Mutating a nanobody against the sulfurtransferase TusA

The target was TusA, a small sulfur-carrier protein, and the binder was a 120-residue nanobody (VHH). The site lay along the target's N-terminal strand, nearby strands and an adjacent helix.

Target sequence: MLSPVTIAKEIDARGSFCPGPLMELIRTVRSAAVGDVIAVLSSDPGSVKDIPAWVAKANHELVALEDVGGDAKRFIVRKTH

Starting nanobody: EVQLVESGGGLVQAGGSLRLSCAASGFDVSYYSMTWYRQAPGKEREWVAAILPGGLTTYADSVKGRFTISRDNSKNTVYLQMNSLKPEDTAVYYCNVLIEISGRILAEYWGQGTQVTVSS

Folding the sequences together gives this model.
């Protein structure tokens, strides 16, 4: 059964350096409702390591990690608690 | 039609092992993050582990080192190998996927769940 979920916020952090994209994600997750899905775009290679690490440590869900061109990646995260 | 069917749950003594399976149909498990959640009676549903399309795995701190998520693309199936089981691992375990429909909308699918009971 299809249950639609809308991405509550998409953060464009391309052009920011580590830990900038992670810090934007953390701030956004803190203000989000439980169950919200948040996307962040980053072109910094450090984000490939620090965003998944933080999401796992915080016990949130890393829904997707997508290549979006220009060496940028899109991280989709769900706040679980 | 998208379906997720969990199996492999059961009763096991503390320290034991179980392997859960999530058989998927209607989509290719290699293209999406596949996630295990669990829910104990009277508690909120808890994220457990995920495997991303590229094979990256992530785990909740409470299961790290004891549980391993894996994928067999030829069977379109995701597994959760659970070792060193503890009574606090007792829960219904659910398989979950979020499939992107558009740039801002995801379709969410859950399996029916499989019961894991760990006795002391």
């Amino acid at each position: 059964m299809l249950s639609p979920v809308t991405i509550a916020k998409e953060i464009d952090a391309r052009g920011s350096f580590c830990p900038g994209p992670l810090m934007e994600l953390i701030r956004t997750v803190r203000s989000a409702a439980v169950g919200d899905v948040i996307a962040v775009l980053s072109s910094d290679p450090g984000s490939v390591k620090d965003i998944p690490a933080w999401v796992a440590k915080a016990n949130h869900e890393l829904v997707a990690l997508e290549d979006v061109g220009g060496d940028a990646k899109r991280f989709i995260v769900r706040k679980t608690h | 039609e998208v379906q997720l069917v969990e199996s492999g749950g059961g009763l096991v003594q503390a320290g034991g092992s179980l392997r859960l399976s999530c058989a998927a149909s209607g989509f290719d498990v290699s293209y999406y993050s596949m996630t295990w959640y669990r829910q104990a009676p009277g508690k909120e549903r808890e994220w457990v582990a995920a495997i991303l399309p590229g094979g990256l795995t992530t785990y909740a701190d409470s299961v790290k080192g004891r549980f391993t998520i894996s994928r067999d693309n030829s069977k379109n199936t995701v597994y959760l190998q659970m070792n060193s089981l503890k009574p606090e691992d007792t829960a219904v375990y659910y398989c979950n996927v979020l499939i992107e429909i558009s740039g801002r909308i995801l379709a969410e699918y859950w399996g029916q769940g499989t019961q894991v009971t760990v006795s002391s």

All structures and mutation effects here were inferred by computation, not measured. Numbering runs sequentially along each chain and follows no antibody scheme.

At the start, the binder's CDR3 ran alongside the target's N-terminal strand, while CDR1, CDR2 and the framework met the region from target Pro52 to Val63. A script chose mutations in the binder, and each variant was compared with the baseline, meaning the best design up to that point.

1. Bottom line on p.Leu52Gln with p.Leu106Phe: predicted binding was about the same. In CDR2, Gln52 rested against target Leu62 as the leucine had. In CDR3, Phe106 kept the backbone hydrogen bond to target Val5 and added contact with target Ile7, Val63 and Ile76, but binder Leu56 lost target Pro52. Gains and losses may have cancelled, and the starting design stayed.

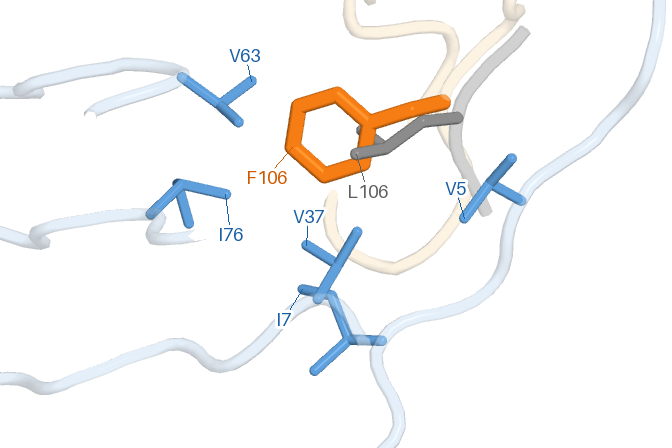
p.Leu106Phe near target Val5, Ile7, Val63 and Ile76, with the old side chain gray, the new one orange and target residues blue. These views use one predicted model apiece and draw its polar contacts as dashes; a bond that most other predictions lack is treated as absent in the text.

2. For p.Thr58Val, the predicted verdict was roughly neutral for binding. CDR2's Thr58 had leaned on target Ala56, whereas the similarly sized but nonpolar valine only grazed target Pro52, Ala56 and Leu62. The pose shifted, and binder Ser33 moved its hydrogen bond from the backbone of target Val63 to that of Leu65. The baseline stood.

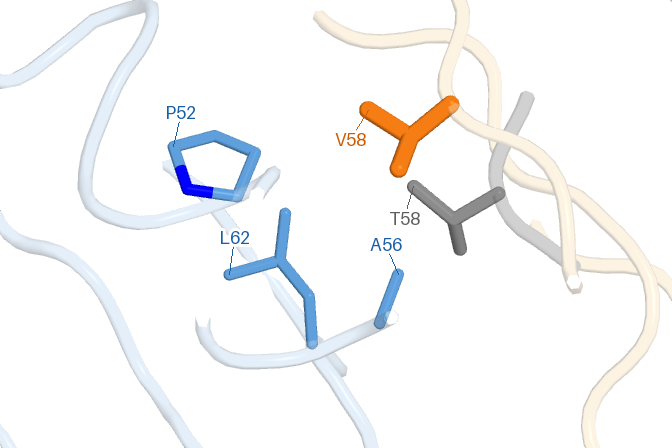
p.Thr58Val near target Pro52, Ala56 and Leu62.

3. The variant with p.Leu52Tyr, p.Leu98Ala and p.Ile105Thr was predicted to be affinity-enhancing. Tyr52 reached target Leu65 as well as Leu62. In CDR3, Ala98 gave up the leucine's close contact with target Val5, Val63 and Arg78, while position 105 stayed peripheral. Binder Ser33 moved to target Ala64 and Leu65, and binder Trp110 gained a backbone hydrogen bond with target Met1. Less bulk at 98 may have let the chains settle together, though no mutation was isolated. All three were carried forward.

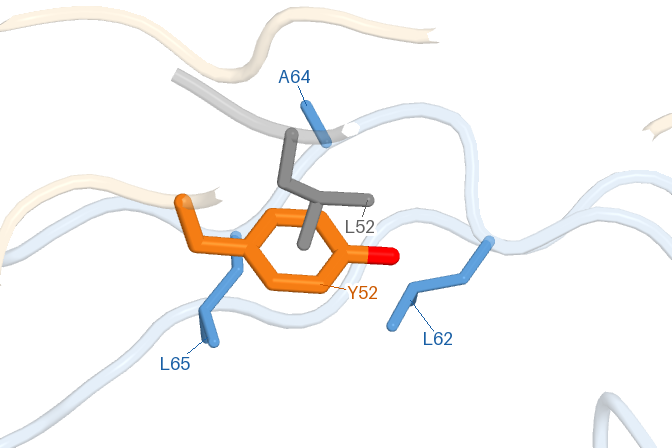
p.Leu52Tyr near target Leu62, Ala64 and Leu65.

4. Compared with the baseline, p.Glu108Asp was predicted to reduce affinity sharply. CDR3's Glu108 had hydrogen-bonded backbone to backbone with target Ser3, lain against target Val5 and formed a salt bridge with target Arg78. With aspartate, the complex could not be modelled reliably. Aspartate keeps the charge but is one carbon shorter, so reach probably mattered. Glu108 stayed.

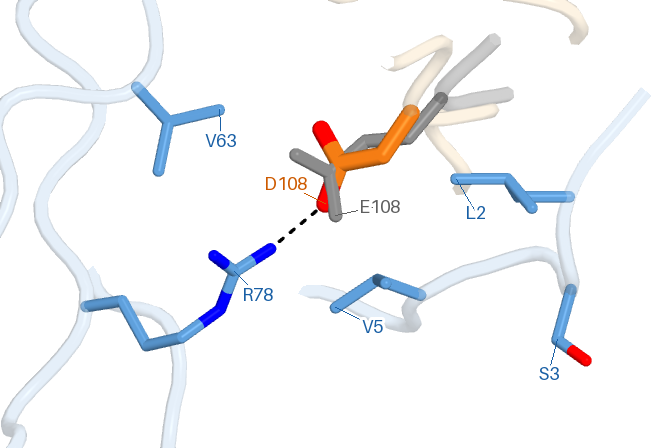
p.Glu108Asp near target Ser3, Val5 and Arg78.

5. The binder with p.Gly103Arg was predicted to outbind the baseline. This CDR3 position hydrogen-bonded to target Arg74 through its backbone both before and after, so the contacts did not explain the gain. Replacing a flexible glycine might have steadied the loop. Arg103 joined the baseline.

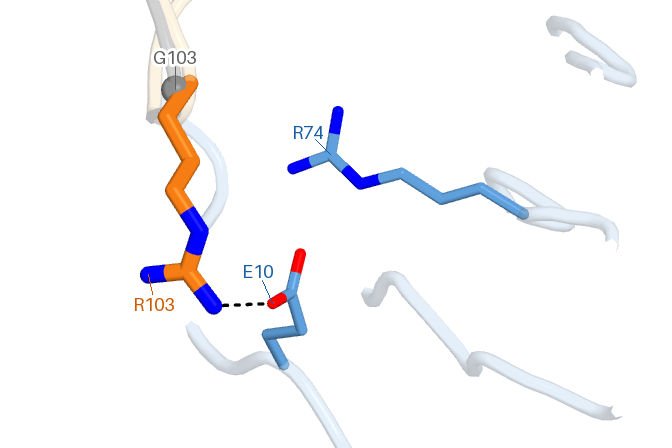
p.Gly103Arg near target Glu10 and Arg74.

6. Bottom line on p.Leu106Gln: much poorer predicted binding. Gln106 kept the leucine's backbone bond with target Val5 and its contact with target Ile76, and added a hydrogen bond to target Glu66. Elsewhere, binder Arg45 gained a salt bridge with target Glu61, and binder Tyr37 lost its bond to target Arg78. The new polar contacts probably could not repay the cost of placing an amide on a hydrophobic patch. Leucine was retained.

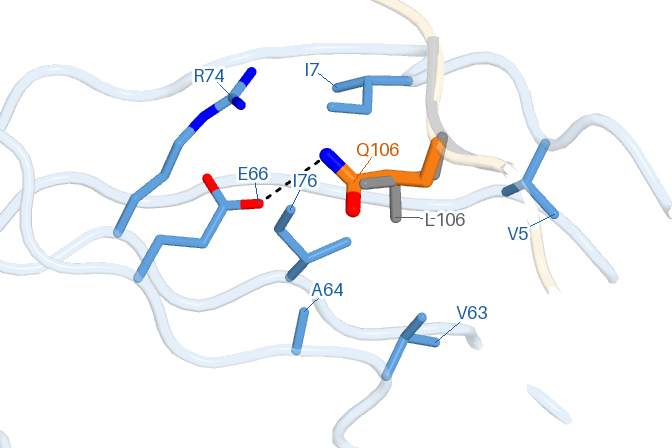
p.Leu106Gln near target Val5, Glu66 and Ile76.

7. With p.Arg104His, the change came out about neutral for predicted binding. CDR3's His104 preserved the main-chain pairing with target Ile7 but lacked the arginine's additional hydrogen bonds to the backbone of target Ile7 and Ala8. Binder Leu56 also slipped off target Pro52. Those extra bonds apparently contributed little, and the baseline was unchanged.

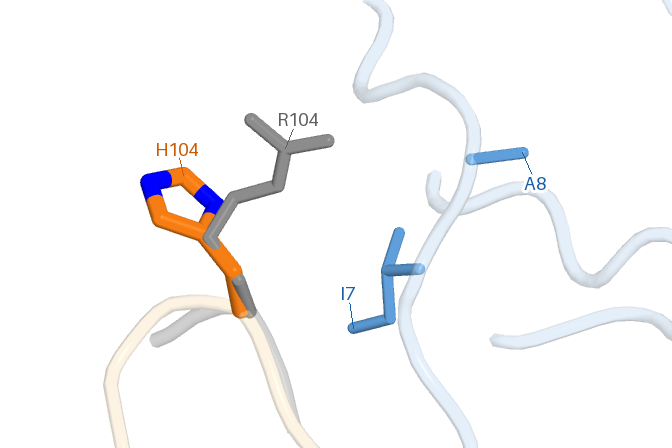
p.Arg104His near target Ile7 and Ala8.

8. Variant p.Tyr52Val was modelled as affinity-enhancing. Tyr52 had covered target Leu62, Ala64 and Leu65 and hydrogen-bonded to the Leu62 backbone, while valine met only Leu65. However, binder Trp47 now bonded to that backbone, and binder Leu56 traded target Pro52 for Val48 and Lys49. The smaller residue seemed to let its neighbours seat better, even though binder Tyr37 lost its bonds to target Glu61 and Arg78. Val52 was kept.

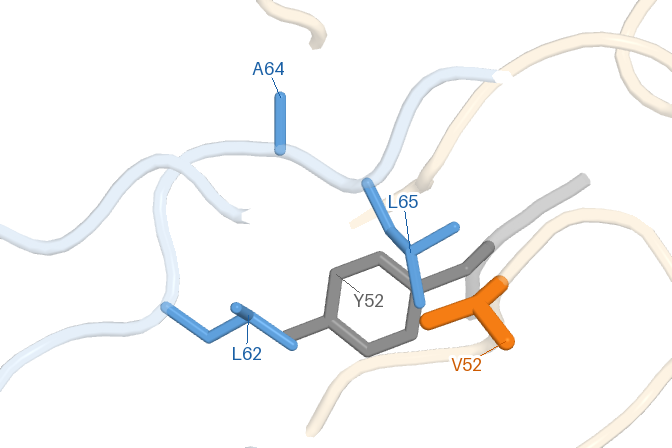
p.Tyr52Val near target Leu62, Ala64 and Leu65.

9. Against that baseline, p.Thr58Val with p.Arg104Leu was predicted to enhance affinity. Val58 sat against target Pro52, as the threonine had by this stage. Leu104 kept the backbone pairing with target Ile7 and added nonpolar contact with it. That contact was a plausible source of the gain, but Val58 had been tested alone only in an earlier pose, so credit could not be assigned. Both were carried forward.

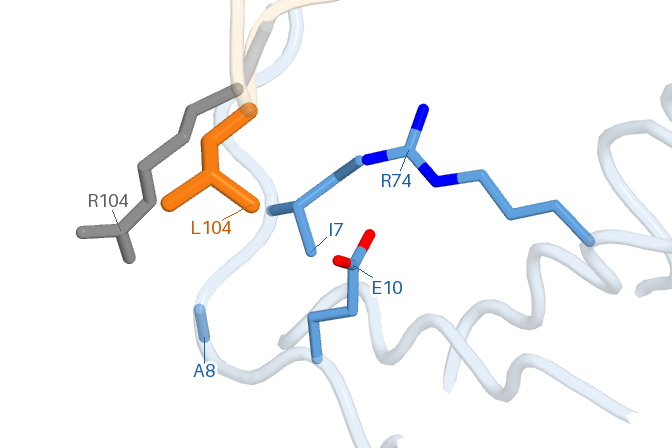
p.Arg104Leu near target Ile7, Ala8 and Glu10.

10. The binder with p.Thr35Asp fell far short of the baseline in predicted binding. At this CDR1 position, both residues only brushed target Leu62 and Val63, and the salt bridge from binder Asp61 to target Lys57 disappeared. The local contacts explained little, though an unpaired carboxylate beside nonpolar residues could have been costly to shield from water. Thr35 stayed.

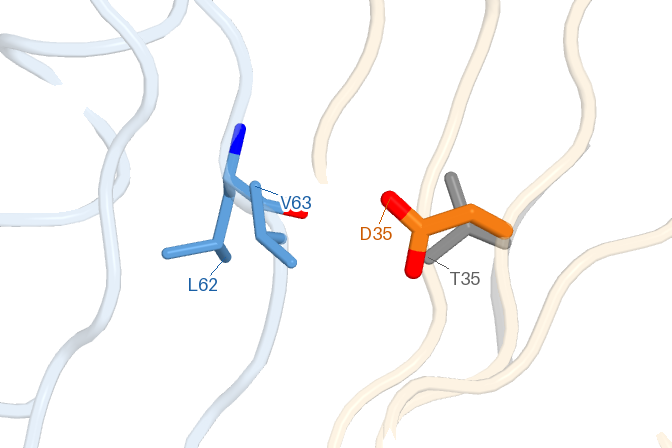
p.Thr35Asp near target Leu62 and Val63.

11. Bottom line on p.Leu56Glu with p.Leu106Phe: poorer predicted binding. In CDR2, Glu56 exchanged hydrophobic contact with target Val48 for a salt bridge with target Lys49. Phe106 spread beyond target Ile7 and Ile76 onto Val5, Val37 and Val63, while binder Glu108 lost its contact with target Val5. The ring may have crowded the strand pairing, although the glutamate could also have been responsible. Neither was kept.

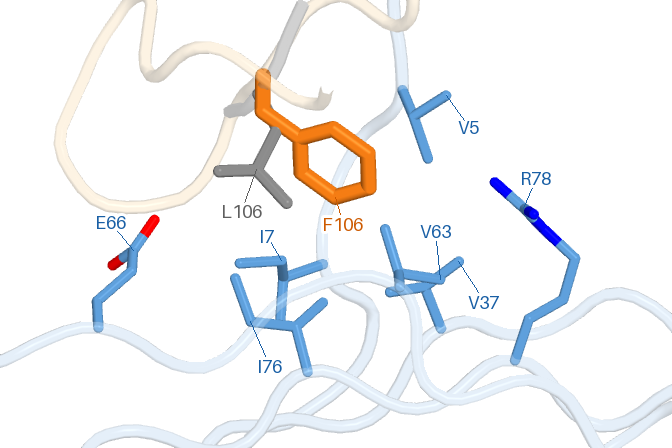
p.Leu106Phe near target Val5, Ile7, Val37, Val63 and Ile76.

12. For p.Leu56Tyr, p.Leu104Pro and p.Leu106Phe together, the predicted verdict was destabilizing for binding. Tyr56 left target Val48 for Lys49 and Pro52, and Phe106 again covered the wider hydrophobic patch. Pro104 retained a backbone bond with target Ile7 but lost the leucine's nonpolar contact. Proline also restricts the backbone, which may have suited this strand poorly, but the effects could not be separated. The baseline stood.

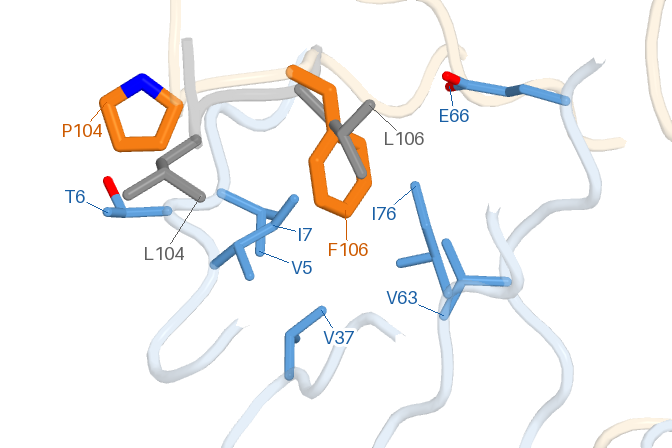
p.Leu106Phe and p.Leu104Pro near target Val5, Ile7, Val63 and Ile76.

13. The combination of p.Thr35Glu, p.Leu56Phe and p.Glu100Tyr was modelled as strongly affinity-lowering. Glu35 remained in loose contact, and Phe56 moved from target Val48 to Lys73. In CDR3, Tyr100 replaced a like-charge encounter with target Glu66 by a hydrogen bond, but gave up the salt bridge with target Arg74. Binder Trp47 lost its contact with target Glu61 and its bond to target Leu62. The lost salt bridge and another acid at 35 were both suspects, and the variant was dropped.

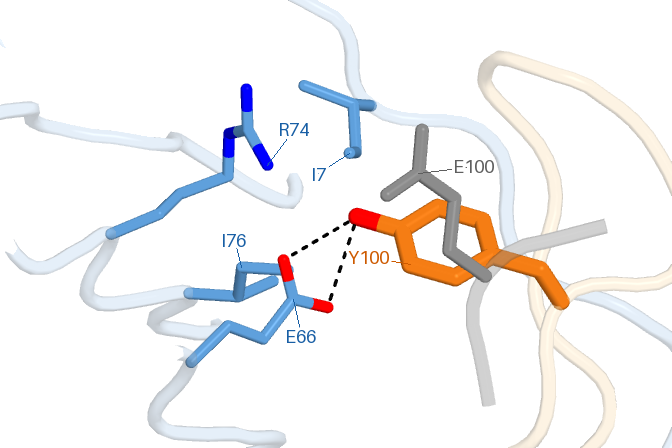
p.Glu100Tyr near target Glu66 and Arg74.

14. Relative to the baseline, p.Thr105Glu was predicted to roughly preserve affinity. Threonine had skimmed target Val5, and glutamate skimmed Val5 and Ile7, while binder Leu106 lost its contact with target Ile7. Side chains alternate faces along a strand, so 105 probably pointed away from the patch used by 104 and 106 and could accept a charge. Thr105 remained.

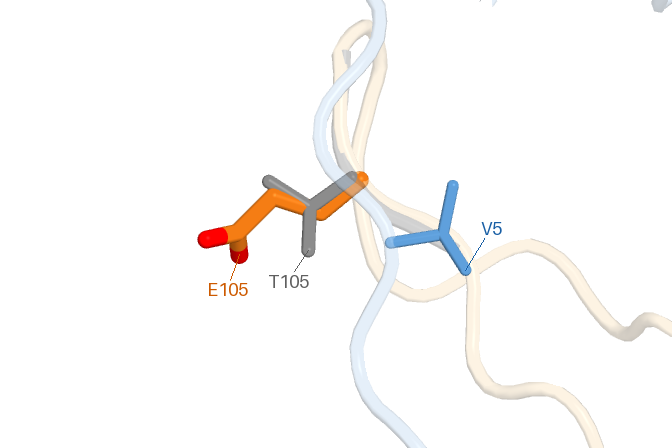
p.Thr105Glu near target Val5.

15. The binder with p.Thr35Ser, p.Leu104Met and p.Tyr109Arg was predicted to underperform the baseline badly. Ser35 hardly met the target. Met104 extended past target Ile7 to Lys9 and Glu10, and CDR3's Arg109 kept the contact with target Leu2 while adding a hydrogen bond to the target Met1 backbone. Meanwhile, binder Trp47 lost its bond to target Leu62, and binder Leu56 and Leu106 lost target Val48 and Ile7, respectively. Gains at the edge apparently did not offset these losses, and none of the mutations was adopted.

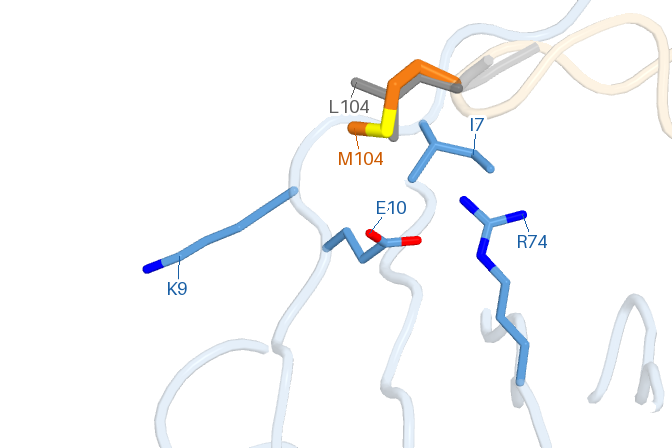
p.Leu104Met near target Ile7, Lys9 and Glu10.

16. Bottom line on p.Leu104Arg with p.Glu108Arg: far poorer predicted binding. Arg104 traded nonpolar contact with target Ile7 for hydrogen bonds to the target backbone. Arg108 found a salt bridge with target Glu61 but put a positive charge beside target Arg78, the glutamate's former partner. Binder Trp47 also came away from target Glu61 and Leu62. The charge reversal was the likelier cause, since earlier baselines had tolerated Arg104. Both were discarded.

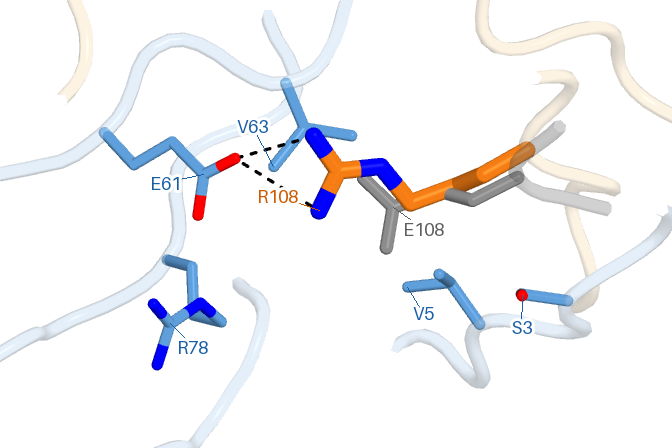
p.Glu108Arg near target Ser3, Val5, Glu61 and Arg78.

17. For p.Leu56Asn, the predicted verdict was about neutral. Leucine had rested on target Val48, whereas the polar asparagine made only glancing contact with target Val48 and Lys49. This suggested that the hydrophobic contact with that end of the helix was dispensable. Leu56 stayed in the baseline.

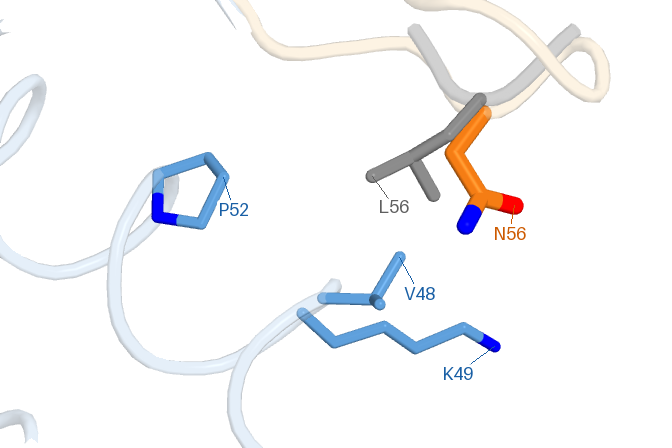
p.Leu56Asn near target Val48, Lys49 and Pro52.

18. The variant with p.Ala98Leu and p.Leu106Phe was predicted to be strongly affinity-lowering. Leu98 pressed against target Val63, which alanine had only grazed, and Phe106 added target Glu66 to the Ile7 and Ile76 contacts. Binder Glu108 lost its backbone bond with target Ser3, binder Ala107 lost target Leu2, and binder Trp47 no longer lay against target Leu62. The combined bulk may have pried the strands apart in this pose, although the two residues had coexisted without penalty in variant 1. Neither was kept.

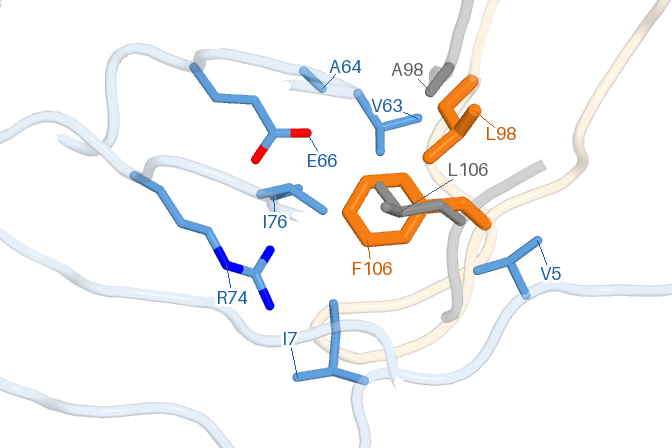
p.Leu106Phe and p.Ala98Leu near target Val5, Ile7, Val63 and Ile76.

19. Compared with the baseline, p.Leu104Tyr was predicted to leave affinity about unchanged. Tyr104 kept both the backbone pairing and the nonpolar contact with target Ile7, and also reached target Glu10, while binder Arg103 came close to the like-charged target Arg74. The position evidently had room for a ring but gained nothing clear from it. Leu104 remained.

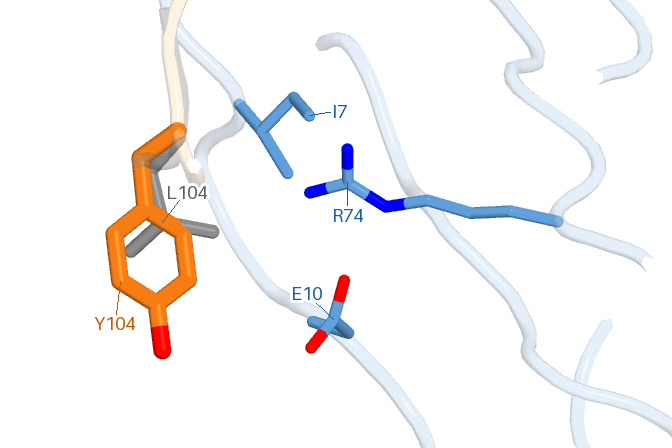
p.Leu104Tyr near target Ile7, Glu10 and Arg74.

The best design overall was variant 9, which had a confidently modelled interface and was predicted to bind far better than the start. It carried p.Leu52Val, p.Thr58Val, p.Leu98Ala, p.Gly103Arg, p.Arg104Leu and p.Ile105Thr.

Final nanobody: EVQLVESGGGLVQAGGSLRLSCAASGFDVSYYSMTWYRQAPGKEREWVAAIVPGGLTVYADSVKGRFTISRDNSKNTVYLQMNSLKPEDTAVYYCNVAIEISRLTLAEYWGQGTQVTVSS

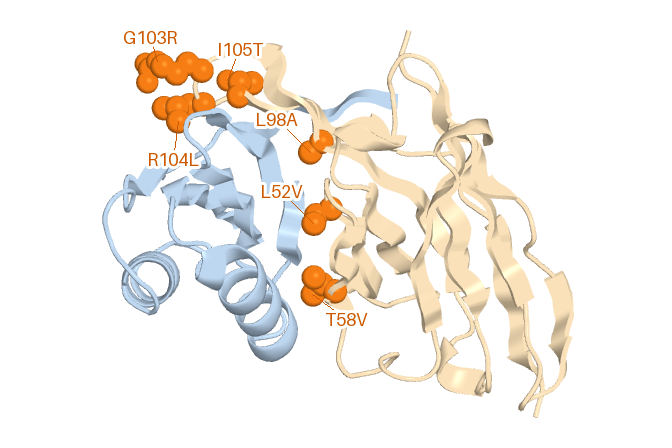
The whole final complex, with the target pale blue, the binder pale orange and side chains that differ from the start as orange spheres.

For this target, the predictions favored a binder strand paired with the N-terminal strand, with binder positions 104, 106, 108 and 110 bonding backbone to backbone with target Ile7, Val5, Ser3 and Met1. Along it, they favored glutamate at 108 to reach target Arg78, leucine at 106 against target Ile7 and Ile76, and leucine or tyrosine at 104 over target Ile7. Arginine beat glycine at 103 for unclear reasons. Binder Glu100 paired with target Arg74, though its value was never tested alone.

Beside the strand, the predictions favored a compact valine over tyrosine at binder position 52, next to target Leu65, with binder Trp47 seated on target Leu62. The best design also had a small alanine at 98 and valine at 58, neither shown to help by itself. Binder positions 56 and 105 each tolerated a polar replacement.

The changes to avoid, as predicted, were shortening or reversing the acid at 108, putting a polar amide at 106 and placing an acid at 35, where every variant that replaced threonine fared much worse. Phenylalanine at 106 was never tested alone, but it added contacts repeatedly without appearing in any improved design.